Scientist: The target is an ABM domain-containing protein from Pseudomonadota, and the binder is a nanobody.

Target sequence: MIAVSARVLLASPQDTERFCELAVGLIEPTRQEPGCTLYAMARDIADDCVVWISEEWDSNAHLDAHLRTDHIAQFLGELANVNIVSMEDKKYEVSSVGHVEMPPATNA

Starting nanobody: QVQLVESGGGLVQAGGSLRLSCAASGRTSRILAMGWFRQAPGKEREFVAVVNMYIPKTDYAHSVKGRFTISRDNAKNTVYLQMNSLKPEDTAVYYCAVRALPGRPGEFNYWGQGTQVTVSS

The predicted pose of the binder on its target:
Amino acid sequence: MIAVSARVLLASPQDTERFCELAVGLIEPTRQEPGCTLYAMARDIADDCVVWISEEWDSNAHLDAHLRTDHIAQFLGELANVNIVSMEDKKYEVSSVGHVEMPPATNA
Amino acid sequence: QVQLVESGGGLVQAGGSLRLSCAASGRTSRILAMGWFRQAPGKEREFVAVVNMYIPKTDYAHSVKGRFTISRDNAKNTVYLQMNSLKPEDTAVYYCAVRALPGRPGEFNYWGQGTQVTVSS
Repeated sequence: MIAVSARVLLASPQDTERFCELAVGLIEPTRQEPGCTLYAMARDIADDCVVWISEEWDSNAHLDAHLRTDHIAQFLGELANVNIVSMEDKKYEVSSVGHVEMPPATNA
Repeated sequence: QVQLVESGGGLVQAGGSLRLSCAASGRTSRILAMGWFRQAPGKEREFVAVVNMYIPKTDYAHSVKGRFTISRDNAKNTVYLQMNSLKPEDTAVYYCAVRALPGRPGEFNYWGQGTQVTVSS
């Protein structure tokens, strides 16, 4: 399994709005792609200029196919009109997936 | 980093044609647009043409519209400038440039060394 986390820093809240307007069109087509098990974008609750992208794919081949789709190409073409300060992404090769177990509550 | 290498410049008679090429190498996965600028001696560098690498969108300076055509070959990370009906005023050093992420709209953040085009009368 492949996980991806990306942090996009926009130059202004207005650029962030523009990014989000373009990006919303990616969500449903991407979620329908073979091997996509998670595809989400979220605004950072502490910074109006930051958008986070969270993705999970069955394999590197599925991720590579995603990056070659028409909806990604259309999005990248339109990003030429958005002022992006930085774009940092990480890919993780994941060996196992489980749930976070909360520690027992302490007696107050 | 992106490196750009121009080729195809030279000397040509007025009315003639030349085809410029620009190959990009290095971190090319973030290139959104590639284009051409030119600078004649004693003048400011001016925009010539640009092509979006992902959607079918091009733009041209008014002075070259109808005579110059920009095209792209994404498999080779290469753009071409077909220059027809050349005039002495087209004489300049032609620079390849790219707009890559991150950056401001319309800002070209990597540049080639340039190739000389000379149009004799």

Where does the nanobody sit?

Colleague: On a target helix, loop and strand running from Ala73 to Asp89, with each chain numbered sequentially. All structures and outcomes here are computed rather than measured, each effect coming from a prediction model's scoring of the interface.

Scientist: In CDR1, Arg30 forms a salt bridge with target Asp89, rests against Met87 and hydrogen-bonds to its backbone. What does Arg30→Ser do?

Colleague: Predicted affinity decreases. Serine makes no lasting target contact, probably because it has neither arginine's reach nor its charge.

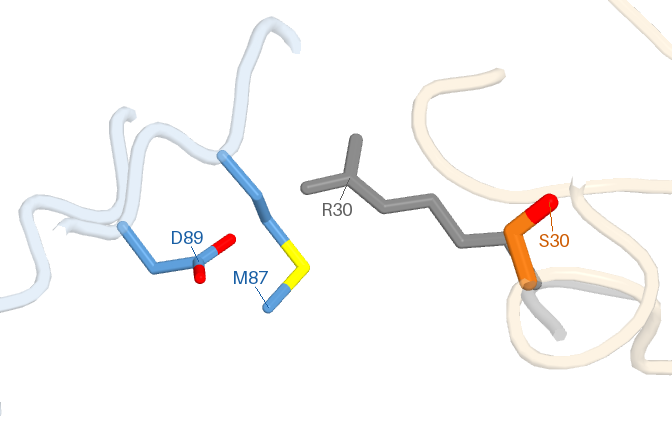
Arg30→Ser beside target Met87 and Asp89, with the old side chain gray, the new one orange and target residues blue. Dashes in these pictures mark polar contacts in a single prediction; the discussion ignores those that don't recur across predictions.

Scientist: Gly103 in CDR3 shares a backbone hydrogen bond with target Ile84. What about Gly103→Arg?

Colleague: That variant is far inferior by the score and cannot be placed reliably on the target. A long side chain may not fit where the backbones meet.

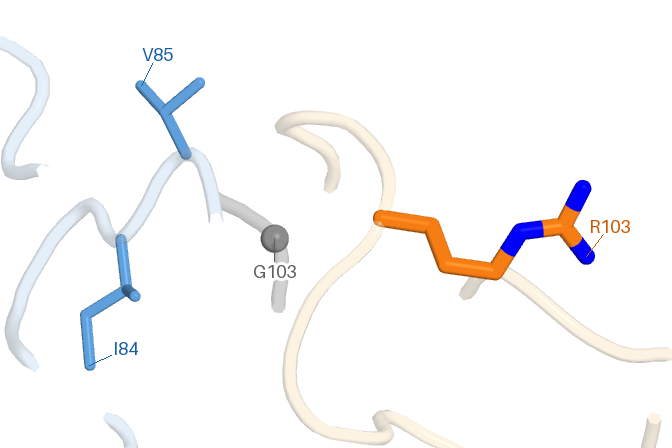
Gly103→Arg, overlaid on the earlier pose, near target Ile84 and Val85.

Scientist: Arg99 in CDR3 touches target Ala80 and hydrogen-bonds to the backbones of Ala80 and Val82. How does Arg99→Gln fare?

Colleague: Predicted affinity increases, making this the best design so far. Glutamine keeps both Ala80 contacts but loses the Val82 bond, so the contacts don't explain the gain. A neutral amide may be cheaper to bury against this uncharged patch.

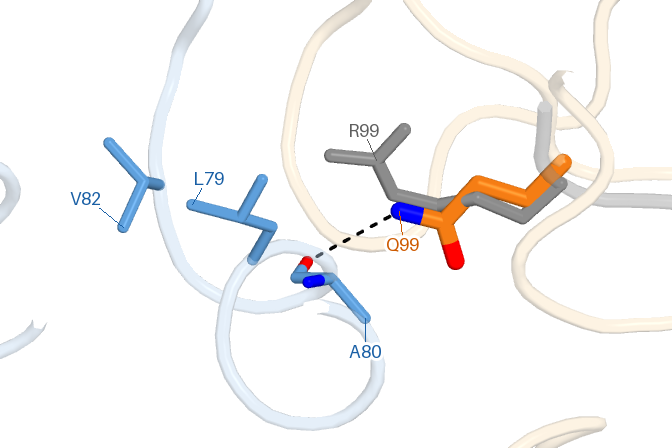
Arg99→Gln near target Leu79, Ala80 and Val82.

Scientist: With Gln99 carried forward, what about Leu32→Asn? That CDR1 leucine lies against target Leu76, Leu79 and Ala80.

Colleague: Predicted affinity decreases sharply, and the binding arrangement becomes uncertain. A polar amide is probably a poor partner for this hydrophobic helix face.

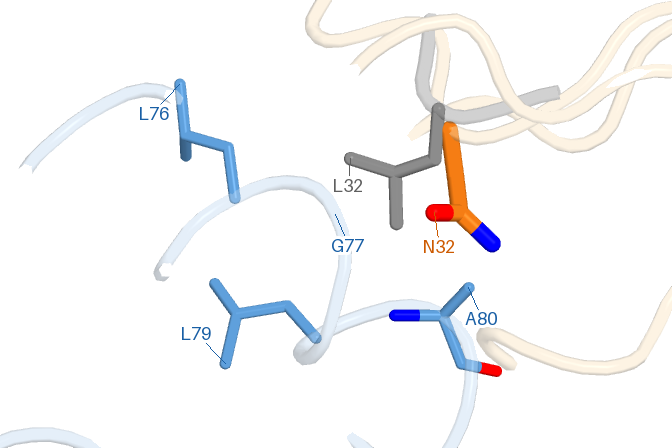
Leu32→Asn, overlaid on the earlier pose, near target Leu76, Leu79 and Ala80.

Scientist: Leu101 in CDR3 touches target Ile84. What happens with Leu101→Met?

Colleague: The score is essentially unchanged, so leucine stays. Methionine touches target Met87 instead, and binder Asn52 gains packing against target Gly77. One hydrophobic contact seems to replace another.

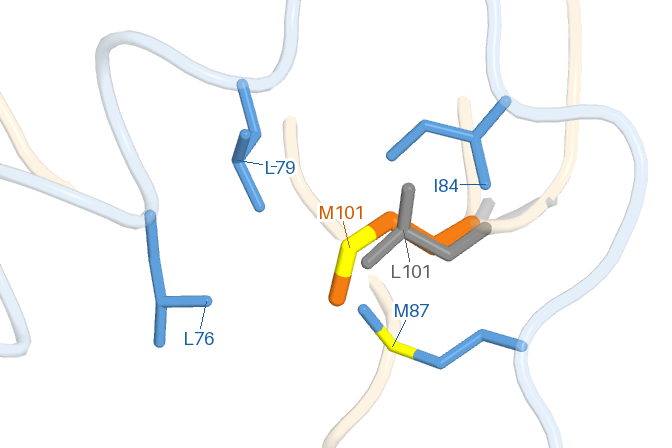
Leu101→Met near target Leu76, Leu79, Ile84 and Met87.

Scientist: Its neighbour Pro102 sits against target Ile84, Val85 and Ser86. And Pro102→Asn?

Colleague: It is much inferior by the score. Asparagine only grazes those residues. Proline's ring probably supplies both a snug nonpolar surface and a restraint on the loop.

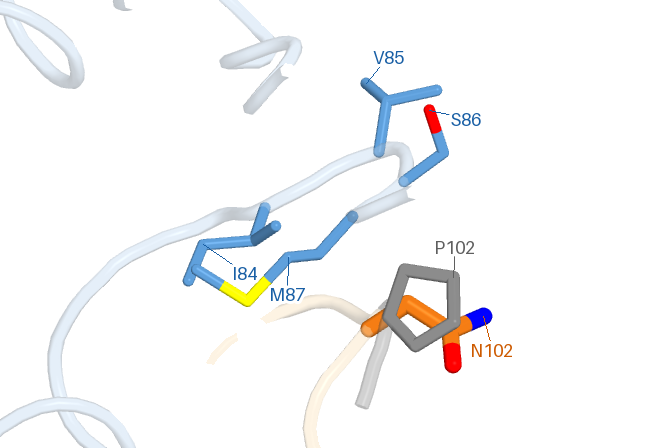
Pro102→Asn near target Ile84, Val85 and Ser86.

Scientist: In CDR2, Ile55 contacts target Gln74 and Gly77. What does Ile55→Met give?

Colleague: A decrease in predicted affinity. Methionine keeps Gly77 but loses Gln74, suggesting that compact, branched isoleucine fits the helix better.

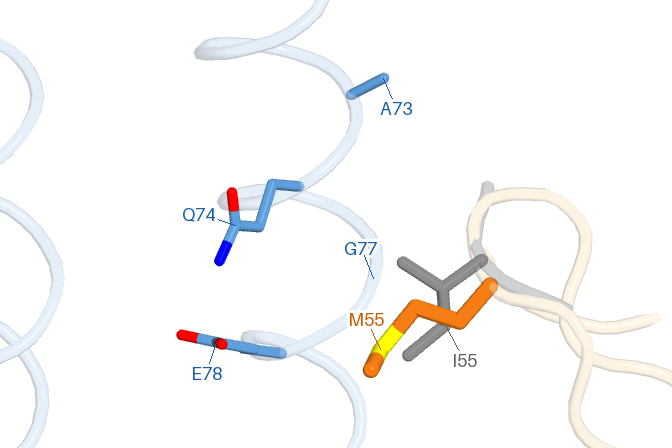
Ile55→Met near target Gln74 and Gly77.

Scientist: Back at Leu101, which touches target Ile84, how does Leu101→Phe compare?

Colleague: By the score, it is inferior to the best design so far. Phenylalanine shifts to target Met87. Methionine does that without penalty, so the ring's bulk or rigidity is the likelier problem.

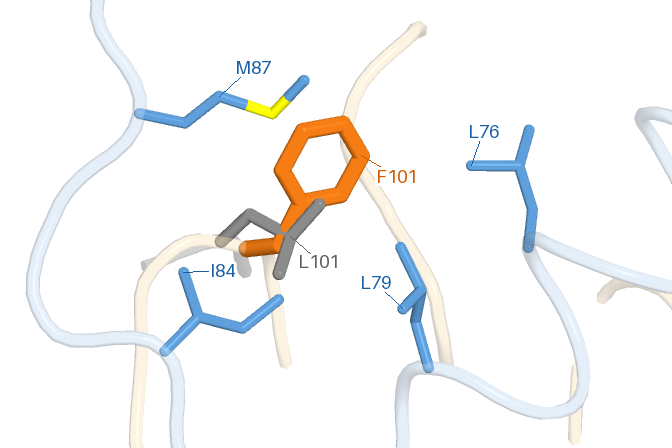
Leu101→Phe near target Leu76, Leu79, Ile84 and Met87.

Scientist: Asn52 in CDR2 hydrogen-bonds to the backbone of target Gly77. What follows from Asn52→Lys?

Colleague: Predicted affinity decreases. Lysine finds no stable partner, binder Ile55 loses target Gln74 and Gly77, and binder Leu32 loses target Leu79. Binder Arg27 gains a salt bridge to target Asp89, but that doesn't compensate. The longer side chain may push the nanobody away from the helix.

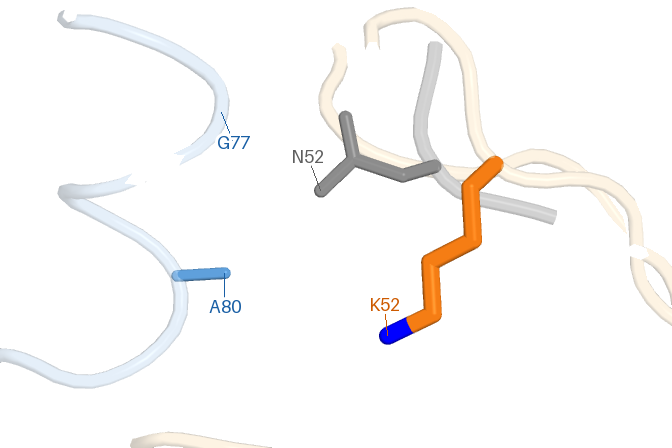
Asn52→Lys near target Gly77 and Ala80.

Scientist: What about Tyr54→Phe together with Pro102→Met? Tyr54 in CDR2 covers target Ala73, Leu76 and Gly77, while Pro102 meets target Ile84, Val85 and Ser86.

Colleague: The pair is far inferior by the score. Both new residues keep those partners, though binder Gln99 no longer packs against target Ala80. Losing the hydroxyl or proline's rigidity could matter, but the contacts explain little and neither substitution is isolated.

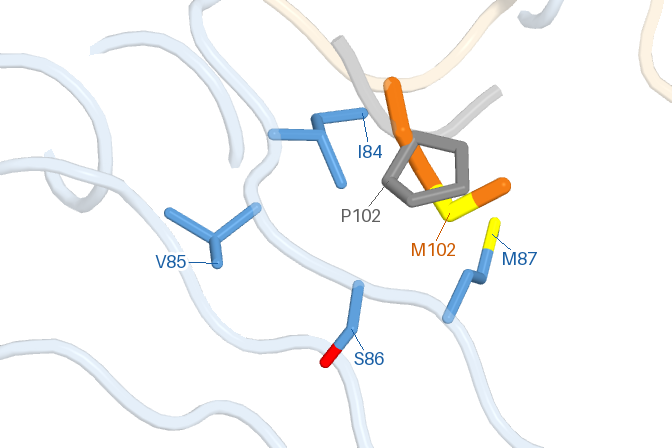
Pro102→Met near target Ile84, Val85 and Ser86.

Scientist: Pro105 in CDR3 lies along target Asn81, Val82 and Asn83. What does Pro105→Ala do?

Colleague: This variant is superior by the score and becomes the best design so far. Alanine still touches Asn81 and Val82 and makes a backbone hydrogen bond to Asn83. Binder Gly106 also gains a backbone bond with target Ala80. Removing the ring frees a backbone NH and probably lets the loop settle against the target.

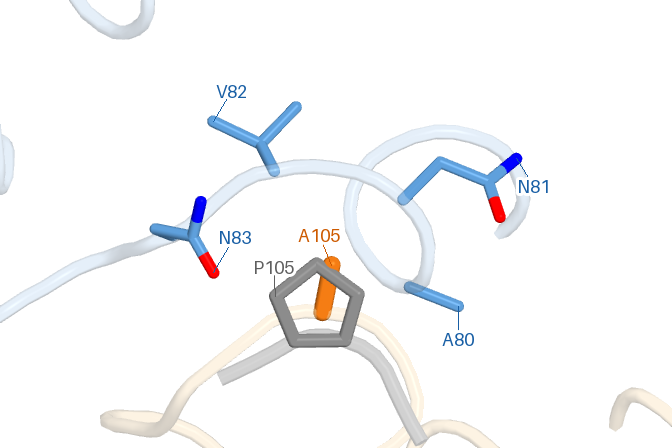
Pro105→Ala near target Ala80, Asn81, Val82 and Asn83.

Scientist: Now carrying Gln99 and Ala105, what about Arg104→Asn? The arginine leans on target Asn83.

Colleague: Predicted affinity holds about level, and arginine stays. Asparagine only brushes target Val82 and Asn83, so arginine's contact seems to contribute little.

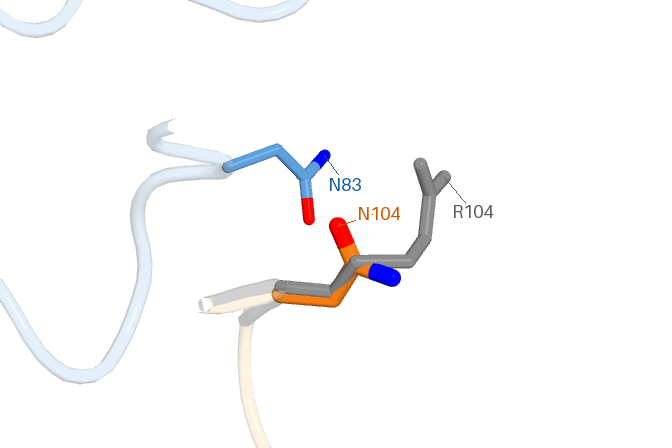
Arg104→Asn beside target Asn83.

Scientist: Here Tyr54 touches target Ala73 and Leu76, and Leu101 touches target Leu79 and Met87. How do Tyr54→Met and Leu101→Asp fare together?

Colleague: There is a large decrease in predicted affinity, and no dependable placement emerges. Putting a charge among hydrophobic residues is a plausible cause, as is removing the aromatic ring, and this variant cannot separate them.

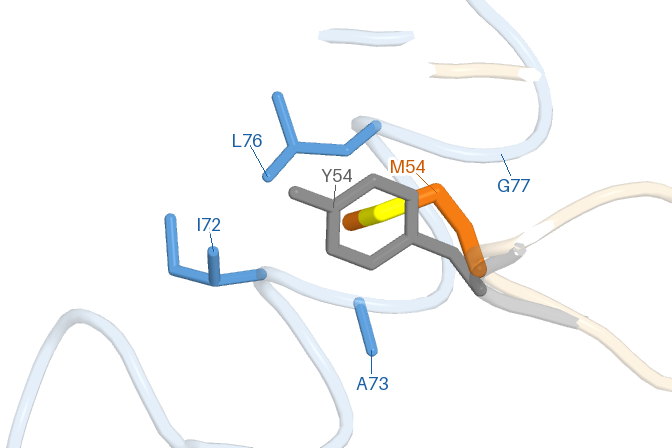
Tyr54→Met, overlaid on the earlier pose, near target Ala73, Leu76 and Gly77.

Scientist: And Arg104→Pro, again replacing the side chain against target Asn83?

Colleague: The score hardly moves, so it isn't adopted. Proline makes only glancing contact with target Val82 and Asn83. With such different residues performing alike, this position appears tolerant.

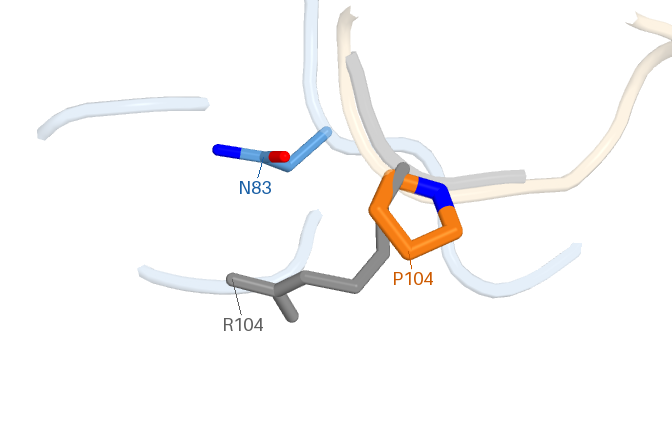
Arg104→Pro beside target Asn83.

Scientist: Gly106 has that backbone hydrogen bond with target Ala80. What about Gly106→Thr?

Colleague: It is inferior by the score. The bond survives, so the contacts offer no explanation. Branched threonine may strain a loop shape that glycine adopts easily.

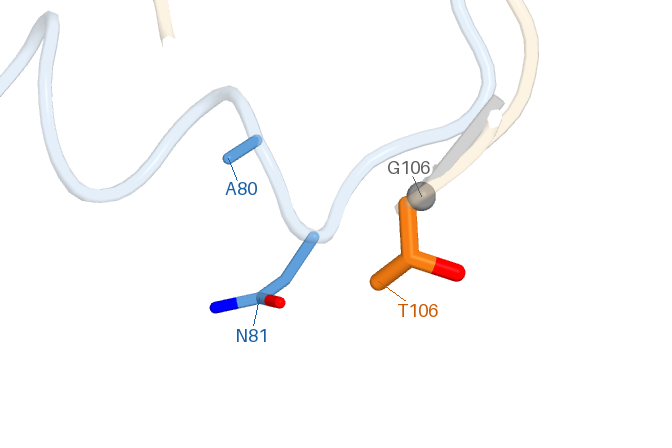
Gly106→Thr near target Ala80 and Asn81.

Scientist: Take Arg30→Lys with Gly103→Asp. Arg30 bonds to target Asp89 and the Met87 backbone, and Gly103 to the backbone of target Ile84. What happens?

Colleague: Predicted affinity decreases greatly. Lysine scarcely reaches Asp89. Asp103 keeps the Ile84 bond, but binder Ala105 loses target Val82, and binder Gly106 loses its bond to target Ala80. A weaker CDR1 anchor and a disturbed CDR3 could both contribute.

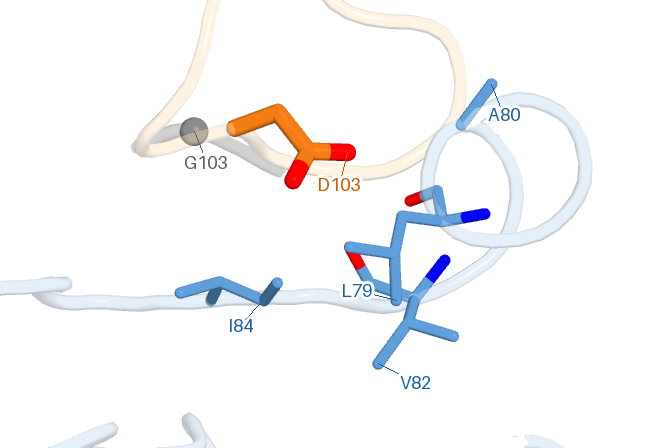
Gly103→Asp near target Leu79, Ala80, Val82 and Ile84.

Scientist: What does Ile55→Tyr do, where isoleucine meets target Gln74 and Gly77?

Colleague: By the score, it is far inferior. Tyrosine touches target Gly77 and Glu78, and binder Leu101 gains contact with target Ile84. As with methionine, Gln74 is lost, and the large ring may also sit awkwardly on the helix.

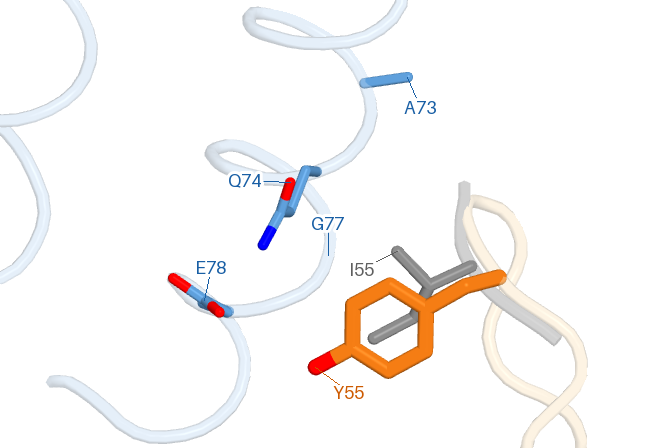
Ile55→Tyr near target Gln74, Gly77 and Glu78.

Scientist: And Leu32→Val with Gly103→Ser? Leu32 now touches target Leu79 and Ala80, and Gly103 has its backbone bond with target Ile84.

Colleague: Predicted affinity increases, and both substitutions are kept. Valine touches only Ala80, while serine preserves the Ile84 bond. No new contact explains the gain, and neither substitution can be credited alone. They may fit because valine remains hydrophobic and serine is small and neutral.

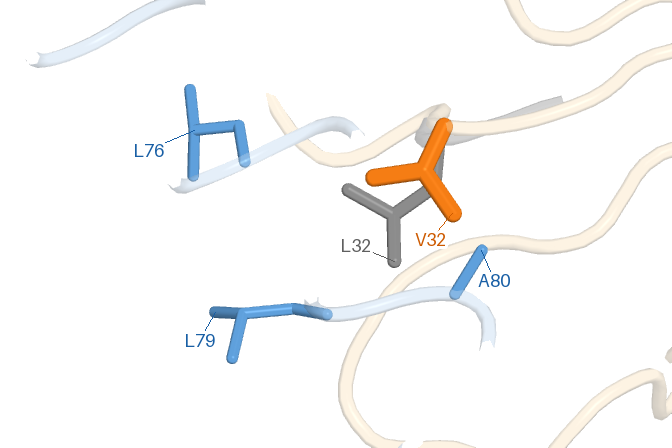
Leu32→Val near target Leu76, Leu79 and Ala80.

Scientist: Which design is best overall?

Colleague: The one combining Leu32→Val, Arg99→Gln, Gly103→Ser and Pro105→Ala. It is far superior to the start by the score, and its interface is predicted with confidence.

Final nanobody: QVQLVESGGGLVQAGGSLRLSCAASGRTSRIVAMGWFRQAPGKEREFVAVVNMYIPKTDYAHSVKGRFTISRDNAKNTVYLQMNSLKPEDTAVYYCAVQALPSRAGEFNYWGQGTQVTVSS

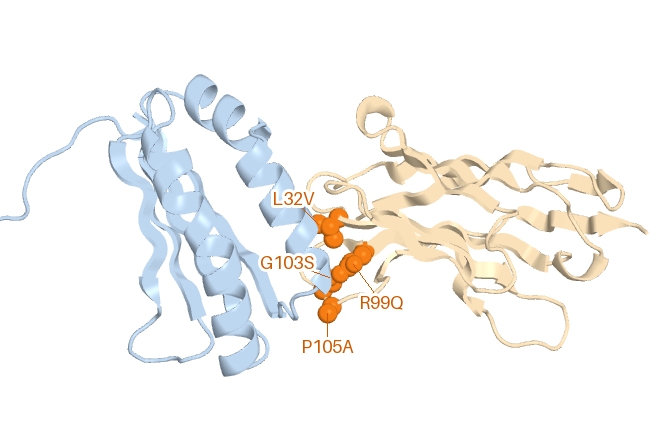
The final complex, with the target pale blue, the binder pale orange and side chains that differ from the start as orange spheres.

Scientist: So what does this target want from a binder?

Colleague: The predictions favor close nonpolar packing plus hydrogen bonds to the target's backbone. Against its helix, they favor a binder with hydrophobic Val32, short polar Asn52, branched Ile55 and neutral Gln99. Tyr54 covers the helix too, though it is only replaced in pairs, so its own importance is uncertain.

Along the target's loop and strand, they favor a CDR3 with a leucine or methionine at 101, proline at 102, and small residues at 103, 105 and 106, whose backbones bond to the target. Binder position 104 is permissive, while Arg30 supplies the reach and charge for target Asp89.

They disfavor a polar amide at binder position 32 or 102, serine at 30, longer side chains at 52 or 55, an aromatic ring at 101, bulk or charge at 103, and branching at 106.